Recognition of a Pseudomonas DUF1161 protein by an antibody Fv

A proline stands where a polar loop runs into a short helical turn in the target, a DUF1161 domain-containing protein from Pseudomonas. Its rigid, nonpolar ring sets it apart from the glutamine and aspartate just before it.

The target sequence is: MIVAGNALAAPKACEDLKAEIEAKIQAQGVTSYTLEIISAEEAKSQDPAMIVGSCNFGRMKIIYQKNDR

The starting antibody Fv, numbered sequentially along each chain, is: VH: QVQLVQSGAEVKKPGSSVKVSCKASGGISDIPAISWVRQAPGQGLEWMGGITFILGTANYAQKFQGRVTITADESTSTAYMELSSLRSEDTAVYYCARFLGVKSKKGMIWGQGTMVTVSS VL: DIQMTQSPSTLSASVGDRVTITCRASRDILNWLAWYQQKPGKAPKLLIYLASSLASGVPSRFSGSGSGTEFTLTISSLQPDDFATYYCQQFEYPPKLTFGGGTKVEIK

The predicted pose of the binder on its target:
Amino acid sequence: MIVAGNALAAPKACEDLKAEIEAKIQAQGVTSYTLEIISAEEAKSQDPAMIVGSCNFGRMKIIYQKNDR
Amino acid sequence: QVQLVQSGAEVKKPGSSVKVSCKASGGISDIPAISWVRQAPGQGLEWMGGITFILGTANYAQKFQGRVTITADESTSTAYMELSSLRSEDTAVYYCARFLGVKSKKGMIWGQGTMVTVSS
Amino acid sequence: DIQMTQSPSTLSASVGDRVTITCRASRDILNWLAWYQQKPGKAPKLLIYLASSLASGVPSRFSGSGSGTEFTLTISSLQPDDFATYYCQQFEYPPKLTFGGGTKVEIK
């Protein structure tokens, strides 16, 4: 889950995790959504239920939003 | 309005398996995840694992890895937890719990609990 | 994995006392911590979410504070209905949860 590294801008491990998550969402048949890597600090303003991944020792979060609102 | 209703109490013999169900009344389309937590008599709350619906995958606490299987059936709005190779120390109340998100101001909703007794 | 250390494990207090329960996380969890009250034979009931936000229907004598690694639940004036066990719970993201060991509050 957590990968080593101190890089702040979308570390390779975070991008790899995002790609893995995207494949799983698409396998569920969901085609209209956004998936973003943001800092844990920025994620404080988000509902924790929208977080689908954590990487870089918890410093980065991956946020999912379904777009059919 | 969403409630989590669990299957009834079970008495099991050592070495067997138990499968507890957790049905979300009002559907699960807005439920991001279900977690399973147990509580042995006189003990604290212990997370076992959970399933993230949009991902279709389960995560397990290391202690239970290899003995627990968590699945979900979206068509029936039901999550399941199966614990195998039961021992007497698995006697506990098993809860399902669901994140509602902090912006809903409800936090987590808990099922009523399912007592599982493991005895010869 | 994140460890949650809760203290004290048991406390005795009189009606009207100010009660303070602490919870410490092994690493920074921001403000993603909840407090629950549990009475015997019942599922836990949410008291505080996001470290300091009062859940719906919870009396105002309950409050939470802290962020990062140190968190506190306070009952400003203990009432007879407050006899229970209290748990802190970390929820960095679903479905992963970690609970403190619990604090049993006994009313004299």
């Amino acid at each position: 889950m957590i990968v080593a590294g101190n890089a702040l801008a979308a570390p390779k491990a975070c991008e790899d995790l995002k790609a893995e998550i995207e494949a799983k969402i698409q396998a569920q048949g969901v085609t209209s959504y956004t998936l973003e890597i943001i800092s844990a600090e920025e994620a404080k303003s988000q509902d924790p239920a929208m977080i689908v991944g954590s990487c870089n020792f918890g410093r980065m979060k991956i946020i999912y939003q379904k777009n059919d609102r | 309005q969403v409630q989590l209703v669990q299957s009834g109490a079970e008495v099991k013999k050592p070495g067997s398996s138990v499968k507890v169900s957790c049905k979300a009344s009002g559907g699960i389309s807005d439920i991001p995840a279900i977690s399973w937590v147990r509580q042995a008599p006189g003990q604290g709350l212990e997370w076992m694992g959970g399933i993230t619906f949009i991902l279709g995958t389960a995560n397990y606490a290391q202690k239970f890895q290899g003995r627990v299987t968590i699945t979900a059936d979206e068509s029936t709005s039901t999550a399941y937890m199966e614990l195998s190779s039961l021992r007497s120390e698995d006697t506990a109340v098993y809860y399902c719990a669901r994140f509602l998100g902090v912006k809903s101001k409800k936090g987590m909703i808990w099922g009523q609990g399912t007592m599982v007794t493991v005895s010869s | 994995d994140i460890q949650m250390t809760q203290s004290p494990s048991t406390l005795s207090a009189s009606v009207g006392d100010r009660v303070t329960i602490t919870c410490r996380a092994s690493r920074d969890i921001l403000n993603w911590l909840a407090w629950y009250q549990q009475k015997p034979g019942k599922a836990p009931k949410l008291l505080i979410y996001l470290a300091s936000s009062l859940a719906s229907g919870v009396p105002s004598r309950f409050s939470g504070s802290g962020s990062g690694t140190e968190f506190t639940l306070t009952i400003s004036s203990l009432q007879p209905d407050d006899f229970a066990t209290y748990y802190c719970q970390q929820f960095e993201y679903p479905p992963k949860l970690t609970f403190g060991g619990g604090t049993k509050v006994e009313i004299k």

Every structure and every effect on binding described here comes from computation rather than experiment. Each mutant is compared with the template, the best design so far. The first template is the starting Fv, which cannot be placed reliably on the target, so its contacts are unknown.

The first mutant changes light-chain tyrosine 93 to alanine, in CDR-L3. Introduce this edit and what you get is no real shift in predicted binding. Ala93 only grazes target Ser54, and the template stays.

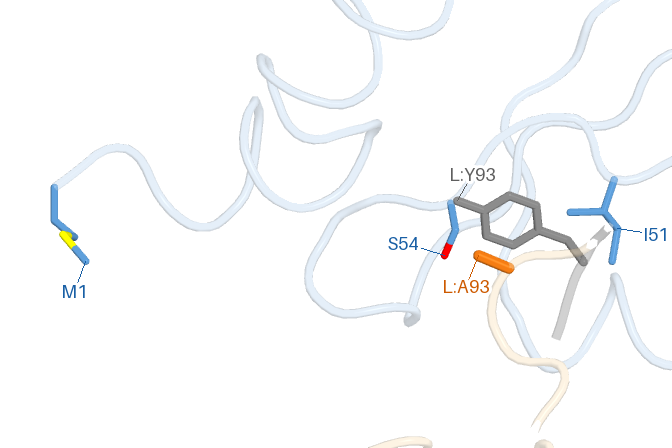
Light-chain tyrosine 93 to alanine near target Ile51 and Ser54, with the old side chain gray, the new one orange and target residues blue. Dashes in these pictures mark polar contacts in a single prediction; only those that persist from model to model count as bonds in the text.

The next mutant changes heavy-chain phenylalanine 53 to tyrosine and valine 102 to lysine, with light-chain tryptophan 32 to tyrosine and proline 94 to methionine. Owing to these edits, spread over four loops, the complex is predicted to weaken. Its geometry remains uncertain, so contacts offer no explanation.

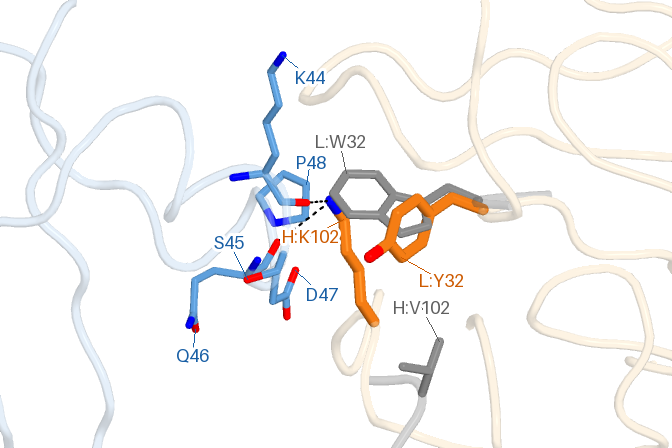
Light-chain tryptophan 32 to tyrosine and heavy-chain valine 102 to lysine near target Lys44 to Pro48, with the old binder overlaid on the new pose.

In CDR-H3, a mutant changes heavy-chain lysine 103 to histidine. Once this edit is made, the modelled interaction is preserved much as in the template. His103 merely brushes target Lys44, Ser45, Gln46 and Pro48, probably too lightly to matter, and is not kept.

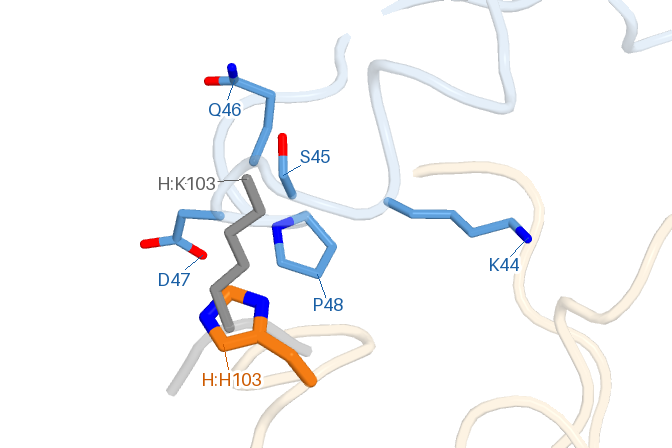
Heavy-chain lysine 103 to histidine near target Lys44 to Pro48, with the old binder overlaid on the new pose.

In CDR-L1, a mutant changes light-chain arginine 27 to lysine and leucine 30 to valine. With these edits applied, predicted binding is reduced. Both are conservative, and without a dependable pose the cause is unclear.

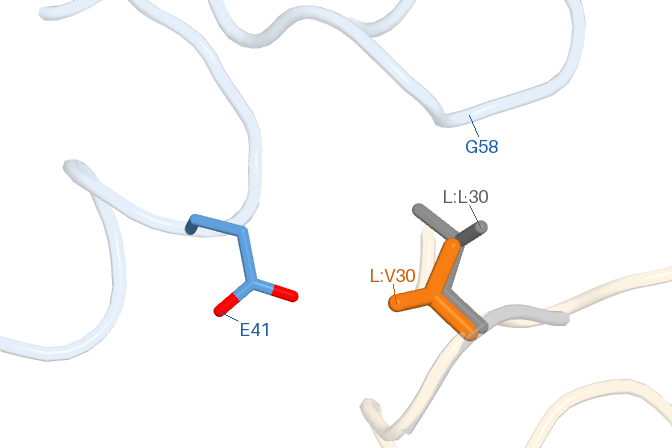
Light-chain leucine 30 to valine near target Glu41 and Gly58, with the old binder overlaid on the new pose.

Another CDR-H3 mutant changes heavy-chain lysine 106 to tryptophan. Introduce it and what you get is a large improvement in predicted binding. The Fv now takes a defined pose, with Trp106 against target Pro48. A broad aromatic face suits a proline ring, which may explain its advantage over a flexible, charged lysine. This mutant becomes the template.

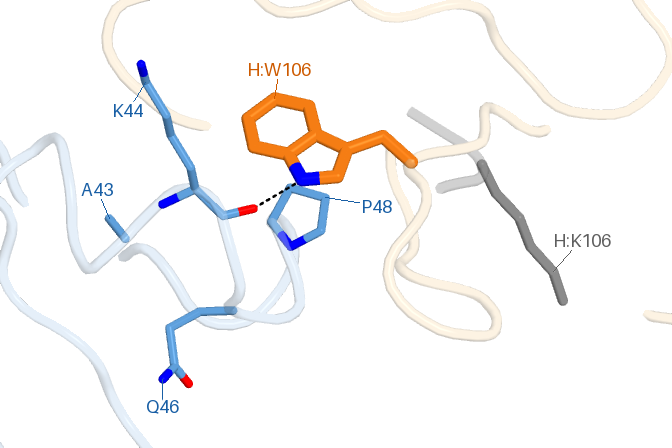
Heavy-chain lysine 106 to tryptophan near target Lys44, Gln46 and Pro48, with the old binder overlaid on the new pose.

The next edit is light-chain glutamate 92 to leucine, in CDR-L3. The glutamate rests on target Ser54 and makes a backbone hydrogen bond to Lys61. After this edit, the modelled complex stays about as strong as before. Leu92 adds a backbone bond to target Ser54 and meets Gly58, while light-chain Tyr93 leaves target Ile51, Val52 and Gly53 for Phe57 and Gly58. Gains and losses seem to cancel, and the template stays.

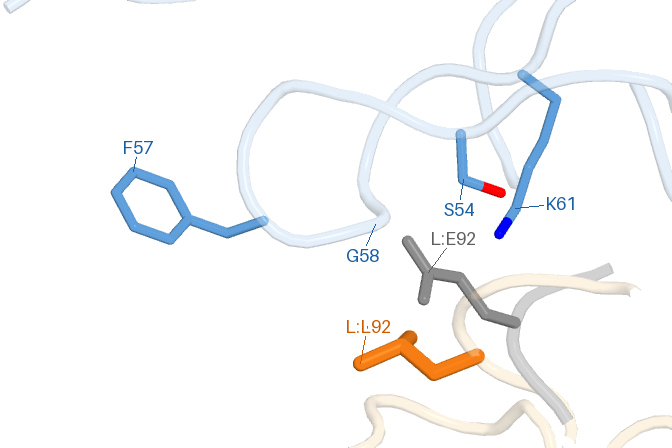
Light-chain glutamate 92 to leucine near target Ser54, Phe57, Gly58 and Lys61.

A mutant combines heavy-chain threonine 57 to glycine with light-chain leucine 50 to phenylalanine, tyrosine 93 to phenylalanine and proline 94 to valine. On the target, the threonine grazes Lys24, the leucine meets Lys44, the tyrosine lies along Ile51 to Ser54, and the proline skims Pro48 and Ile51. Once these edits are made, the predicted interaction is undermined. Of the new residues, only Phe50 holds its contact. Light-chain Glu92 gains a salt bridge to target Lys61, but heavy-chain Pro32 loses target Met50, and heavy-chain Leu55 loses target Ile21 and Ile25. The lost packing probably outweighs the polar gain.

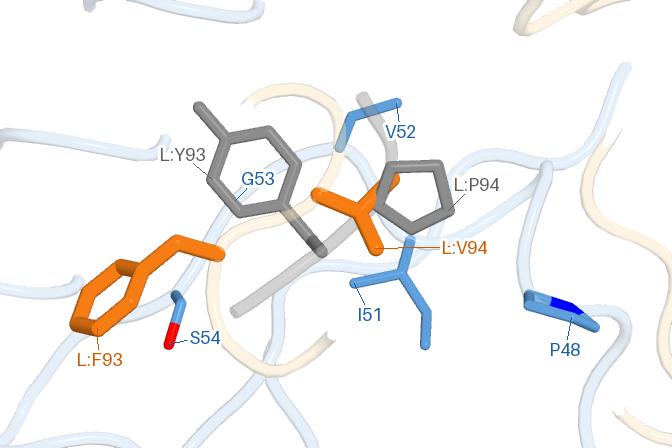
Light-chain tyrosine 93 to phenylalanine and proline 94 to valine near target Pro48 and Ile51 to Ser54.

A heavy-chain mutant changes threonine 52 to isoleucine, isoleucine 54 to valine and leucine 55 to isoleucine in CDR-H2, and phenylalanine 99 to tryptophan in CDR-H3. Thr52 hardly reaches target Val52, Ile54 meets target Ile25, Val30 and Tyr64, Leu55 meets target Ile21, Lys24 and Ile25, and Phe99 rests on target Pro48. With these edits applied, predicted binding is enhanced. Ile52 now packs against target Val52, Val54 and Trp99 keep their predecessors' partners, and Ile55 gives up target Ile25. Heavy-chain Trp106 also reaches target Lys44 and hydrogen-bonds to the Gln46 backbone. A closer nonpolar fit is plausible, though no single edit can be credited. All four enter the template.

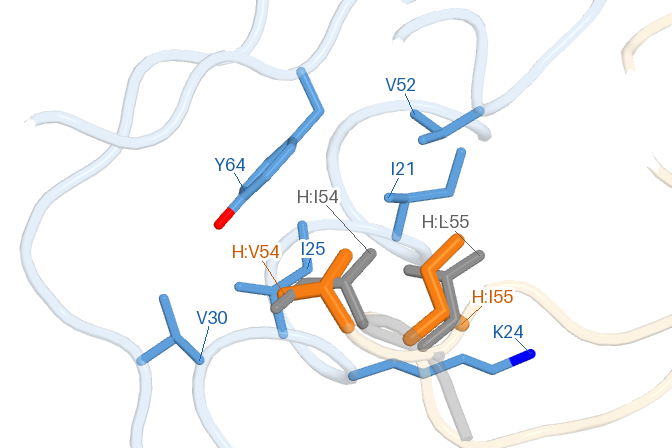
Heavy-chain isoleucine 54 to valine and leucine 55 to isoleucine near target Ile21, Lys24, Ile25, Val30 and Tyr64.

Next come heavy-chain isoleucine 55 to aspartate and light-chain glutamate 92 to glutamine. The isoleucine lies against target Ile21 and Lys24, and the glutamate has its backbone bond to target Lys61. Introduce the pair and what you get is a decline in predicted binding. Gln92 adds hydrogen bonds to target Ser54 and Phe57, but Asp55 loses target Ile21, and heavy-chain Val54 loses target Val30. A carboxylate probably suits this greasy patch poorly, even with a lysine nearby.

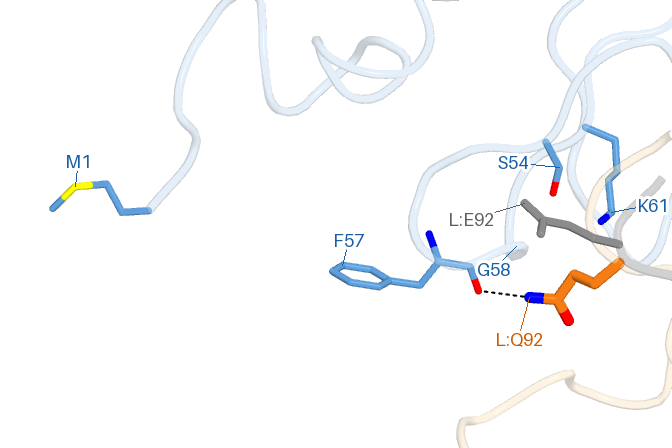
Light-chain glutamate 92 to glutamine near target Ser54, Phe57, Gly58 and Lys61.

Another mutant changes heavy-chain aspartate 30 to tryptophan, in CDR-H1, and valine 54 to isoleucine. The aspartate brushes target Lys66, and the valine sits among target Ile25, Val30 and Tyr64. Owing to these edits, the modelled complex weakens. Ile54 keeps the same partners and Trp30 gains target Met50 and Tyr64, so the contacts do not explain the decline.

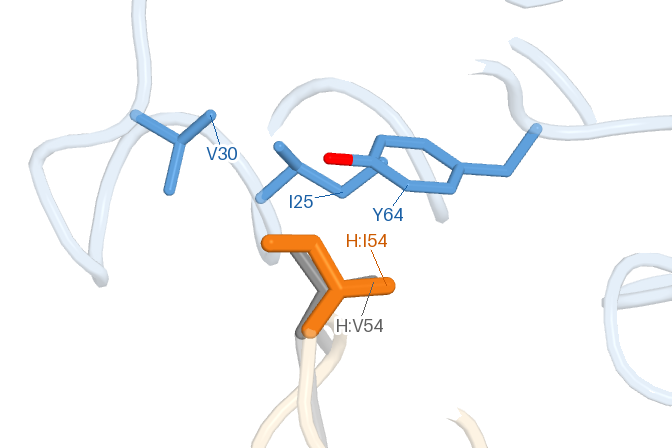
Heavy-chain valine 54 to isoleucine near target Ile25, Val30 and Tyr64.

Heavy-chain isoleucine 52 to valine is then joined by light-chain tryptophan 32 to phenylalanine, leucine 50 to isoleucine and lysine 96 to glutamate. Ile52 touches target Val52, Trp32 spans target Ala40, Ala43, Ile51 and Lys61, Leu50 meets target Lys44, and Lys96 has no lasting partner. Once these edits are made, the predicted interaction is severely undermined, and the Fv can no longer be placed with confidence. Shrinking the well-connected tryptophan is one possible cause, but the charge reversal and the other edits cannot be excluded.

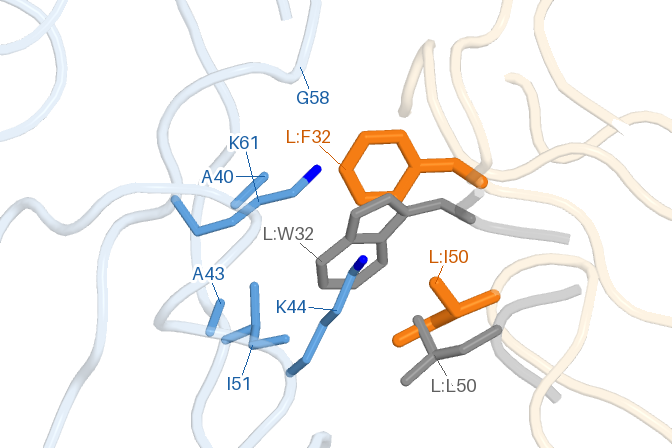
Light-chain tryptophan 32 to phenylalanine and leucine 50 to isoleucine near target Ala40, Ala43, Lys44, Ile51 and Lys61, with the mutant overlaid on the template's pose.

The next mutant changes heavy-chain valine 54 to isoleucine and leucine 100 to arginine, with light-chain glutamate 92 to leucine and tyrosine 93 to aspartate. Val54 occupies its nonpolar patch, Leu100 skims target Asp47 and Pro48, Glu92 bonds to target Lys61, and Tyr93 covers target Ile51 and Val52. With these edits applied, predicted binding is roughly maintained. The heavy-chain replacements keep the same partners, Leu92 again reaches target Ser54 and Gly58, and Asp93 hydrogen-bonds to that serine. These contacts may offset the missing aromatic ring. The template stays.

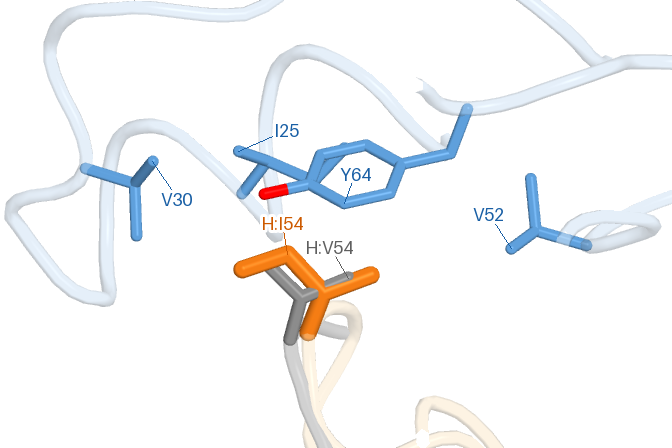
Heavy-chain valine 54 to isoleucine near target Ile25, Val30, Val52 and Tyr64.

A heavy-chain mutant changes isoleucine 52 to arginine and glycine 101 to serine. The isoleucine rests on target Val52, and the glycine makes a backbone hydrogen bond to target Asp47. Introduce both and what you get is a decline in computed binding. Arg52 keeps the packing and bonds to the backbone of target Ala49 and Ile51, and heavy-chain Arg98 pairs with target Asp47. However, Ser101 lacks the glycine's bond, and the light chain loses a bond to target Lys44 and packing on Val52. The new polar contacts may not repay these losses.

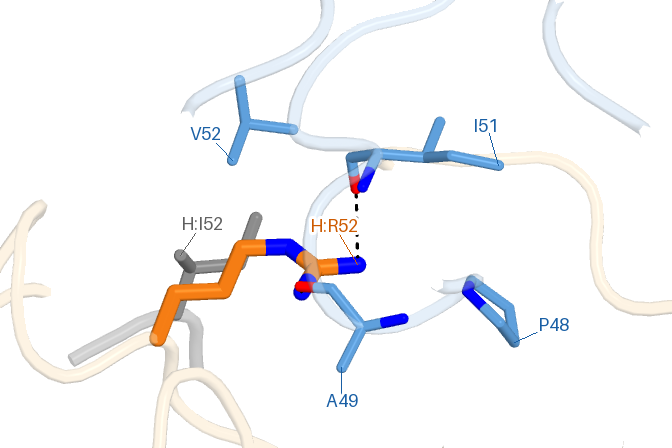
Heavy-chain isoleucine 52 to arginine near target Pro48, Ala49, Ile51 and Val52.

Another changes heavy-chain proline 32 to glutamate and tryptophan 99 to aspartate. The proline lies on target Ala49 and Met50, the tryptophan on target Pro48. Owing to these edits, the complex is predicted to weaken greatly. Glu32 scarcely reaches target Ala49, Asp99 has no stable contact, and heavy-chain Gly101 loses its bond to target Asp47. Two acids probably make poor partners for a nonpolar turn bordered by an aspartate.

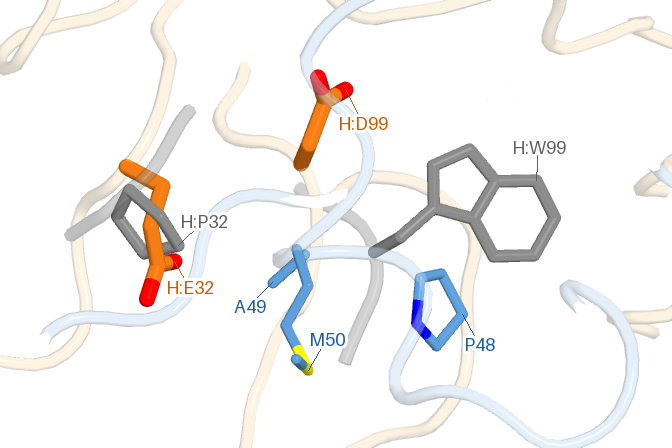
Heavy-chain proline 32 to glutamate and tryptophan 99 to aspartate near target Pro48, Ala49 and Met50.

Heavy-chain leucine 100 to tyrosine replaces a CDR-H3 residue that only skims target Asp47 and Pro48. Once this edit is made, the modelled interaction is essentially preserved. Tyr100 touches the same pair just as lightly, suggesting a peripheral position, and is not kept.

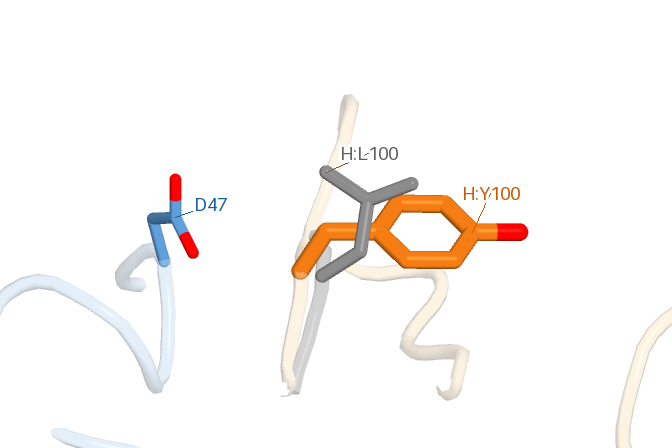
Heavy-chain leucine 100 to tyrosine near target Asp47.

A light-chain mutant changes asparagine 31 to aspartate, in CDR-L1, and glutamate 92 to leucine. The asparagine hydrogen-bonds to target Lys44, and the glutamate has its backbone bond to target Lys61. With these edits applied, predicted binding is enhanced. Asp31 forms a salt bridge with target Lys44, despite the like charge of nearby Glu41. Leu92 again engages target Ser54 and Gly58, while light-chain Tyr93 trades target Val52 for Phe57 and Gly58. Since Leu92 alone makes little difference on an earlier template, the salt bridge is the likelier cause, though Asp31 is never tested alone. Both edits are kept.

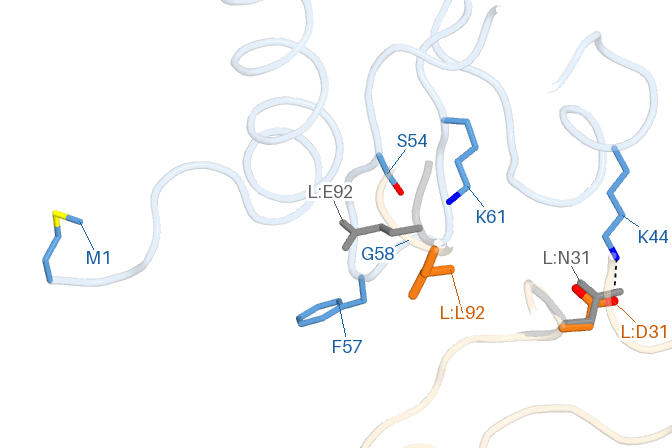
Light-chain asparagine 31 to aspartate and glutamate 92 to leucine near target Lys44, Ser54, Phe57, Gly58 and Lys61.

This mutant is the best design overall, with a confidently modelled interface and far better predicted binding than the starting Fv. It carries forward heavy-chain Ile52, Val54, Ile55, Trp99 and Trp106, and light-chain Asp31 and Leu92.

Its sequence is: VH: QVQLVQSGAEVKKPGSSVKVSCKASGGISDIPAISWVRQAPGQGLEWMGGIIFVIGTANYAQKFQGRVTITADESTSTAYMELSSLRSEDTAVYYCARWLGVKSKWGMIWGQGTMVTVSS VL: DIQMTQSPSTLSASVGDRVTITCRASRDILDWLAWYQQKPGKAPKLLIYLASSLASGVPSRFSGSGSGTEFTLTISSLQPDDFATYYCQQFLYPPKLTFGGGTKVEIK

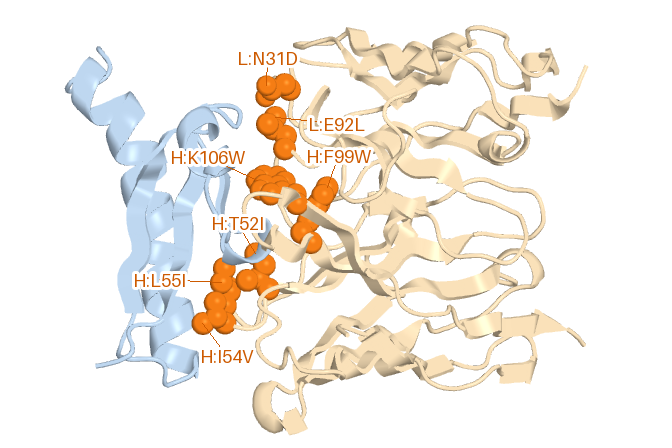
The whole final complex, with the target pale blue, the binder pale orange and side chains that differ from the start as orange spheres.

The predictions favor aromatic rings around target Pro48, at heavy-chain positions 99 and 106, with the clearest evidence for Trp106. Beside them, heavy-chain Pro32 covers target Ala49 and Met50, and heavy-chain Gly101 bonds to target Asp47. Branched nonpolar side chains at heavy-chain 52, 54 and 55 suit the patch formed by target Ile21, Ile25, Val30, Val52 and Tyr64. In the light chain, the favored design has a broadly packed Trp32, with Asp28 and Asp31 facing target Arg59 and Lys44, respectively. Heavy-chain 100 and light-chain 92 and 93 appear more tolerant. Although the evidence comes from combined edits, the predictions disfavor charges at heavy-chain 32, 52, 55 and 99, a smaller ring at light-chain 32, and extra hydrogen bonds bought at the cost of the heavy chain's nonpolar packing.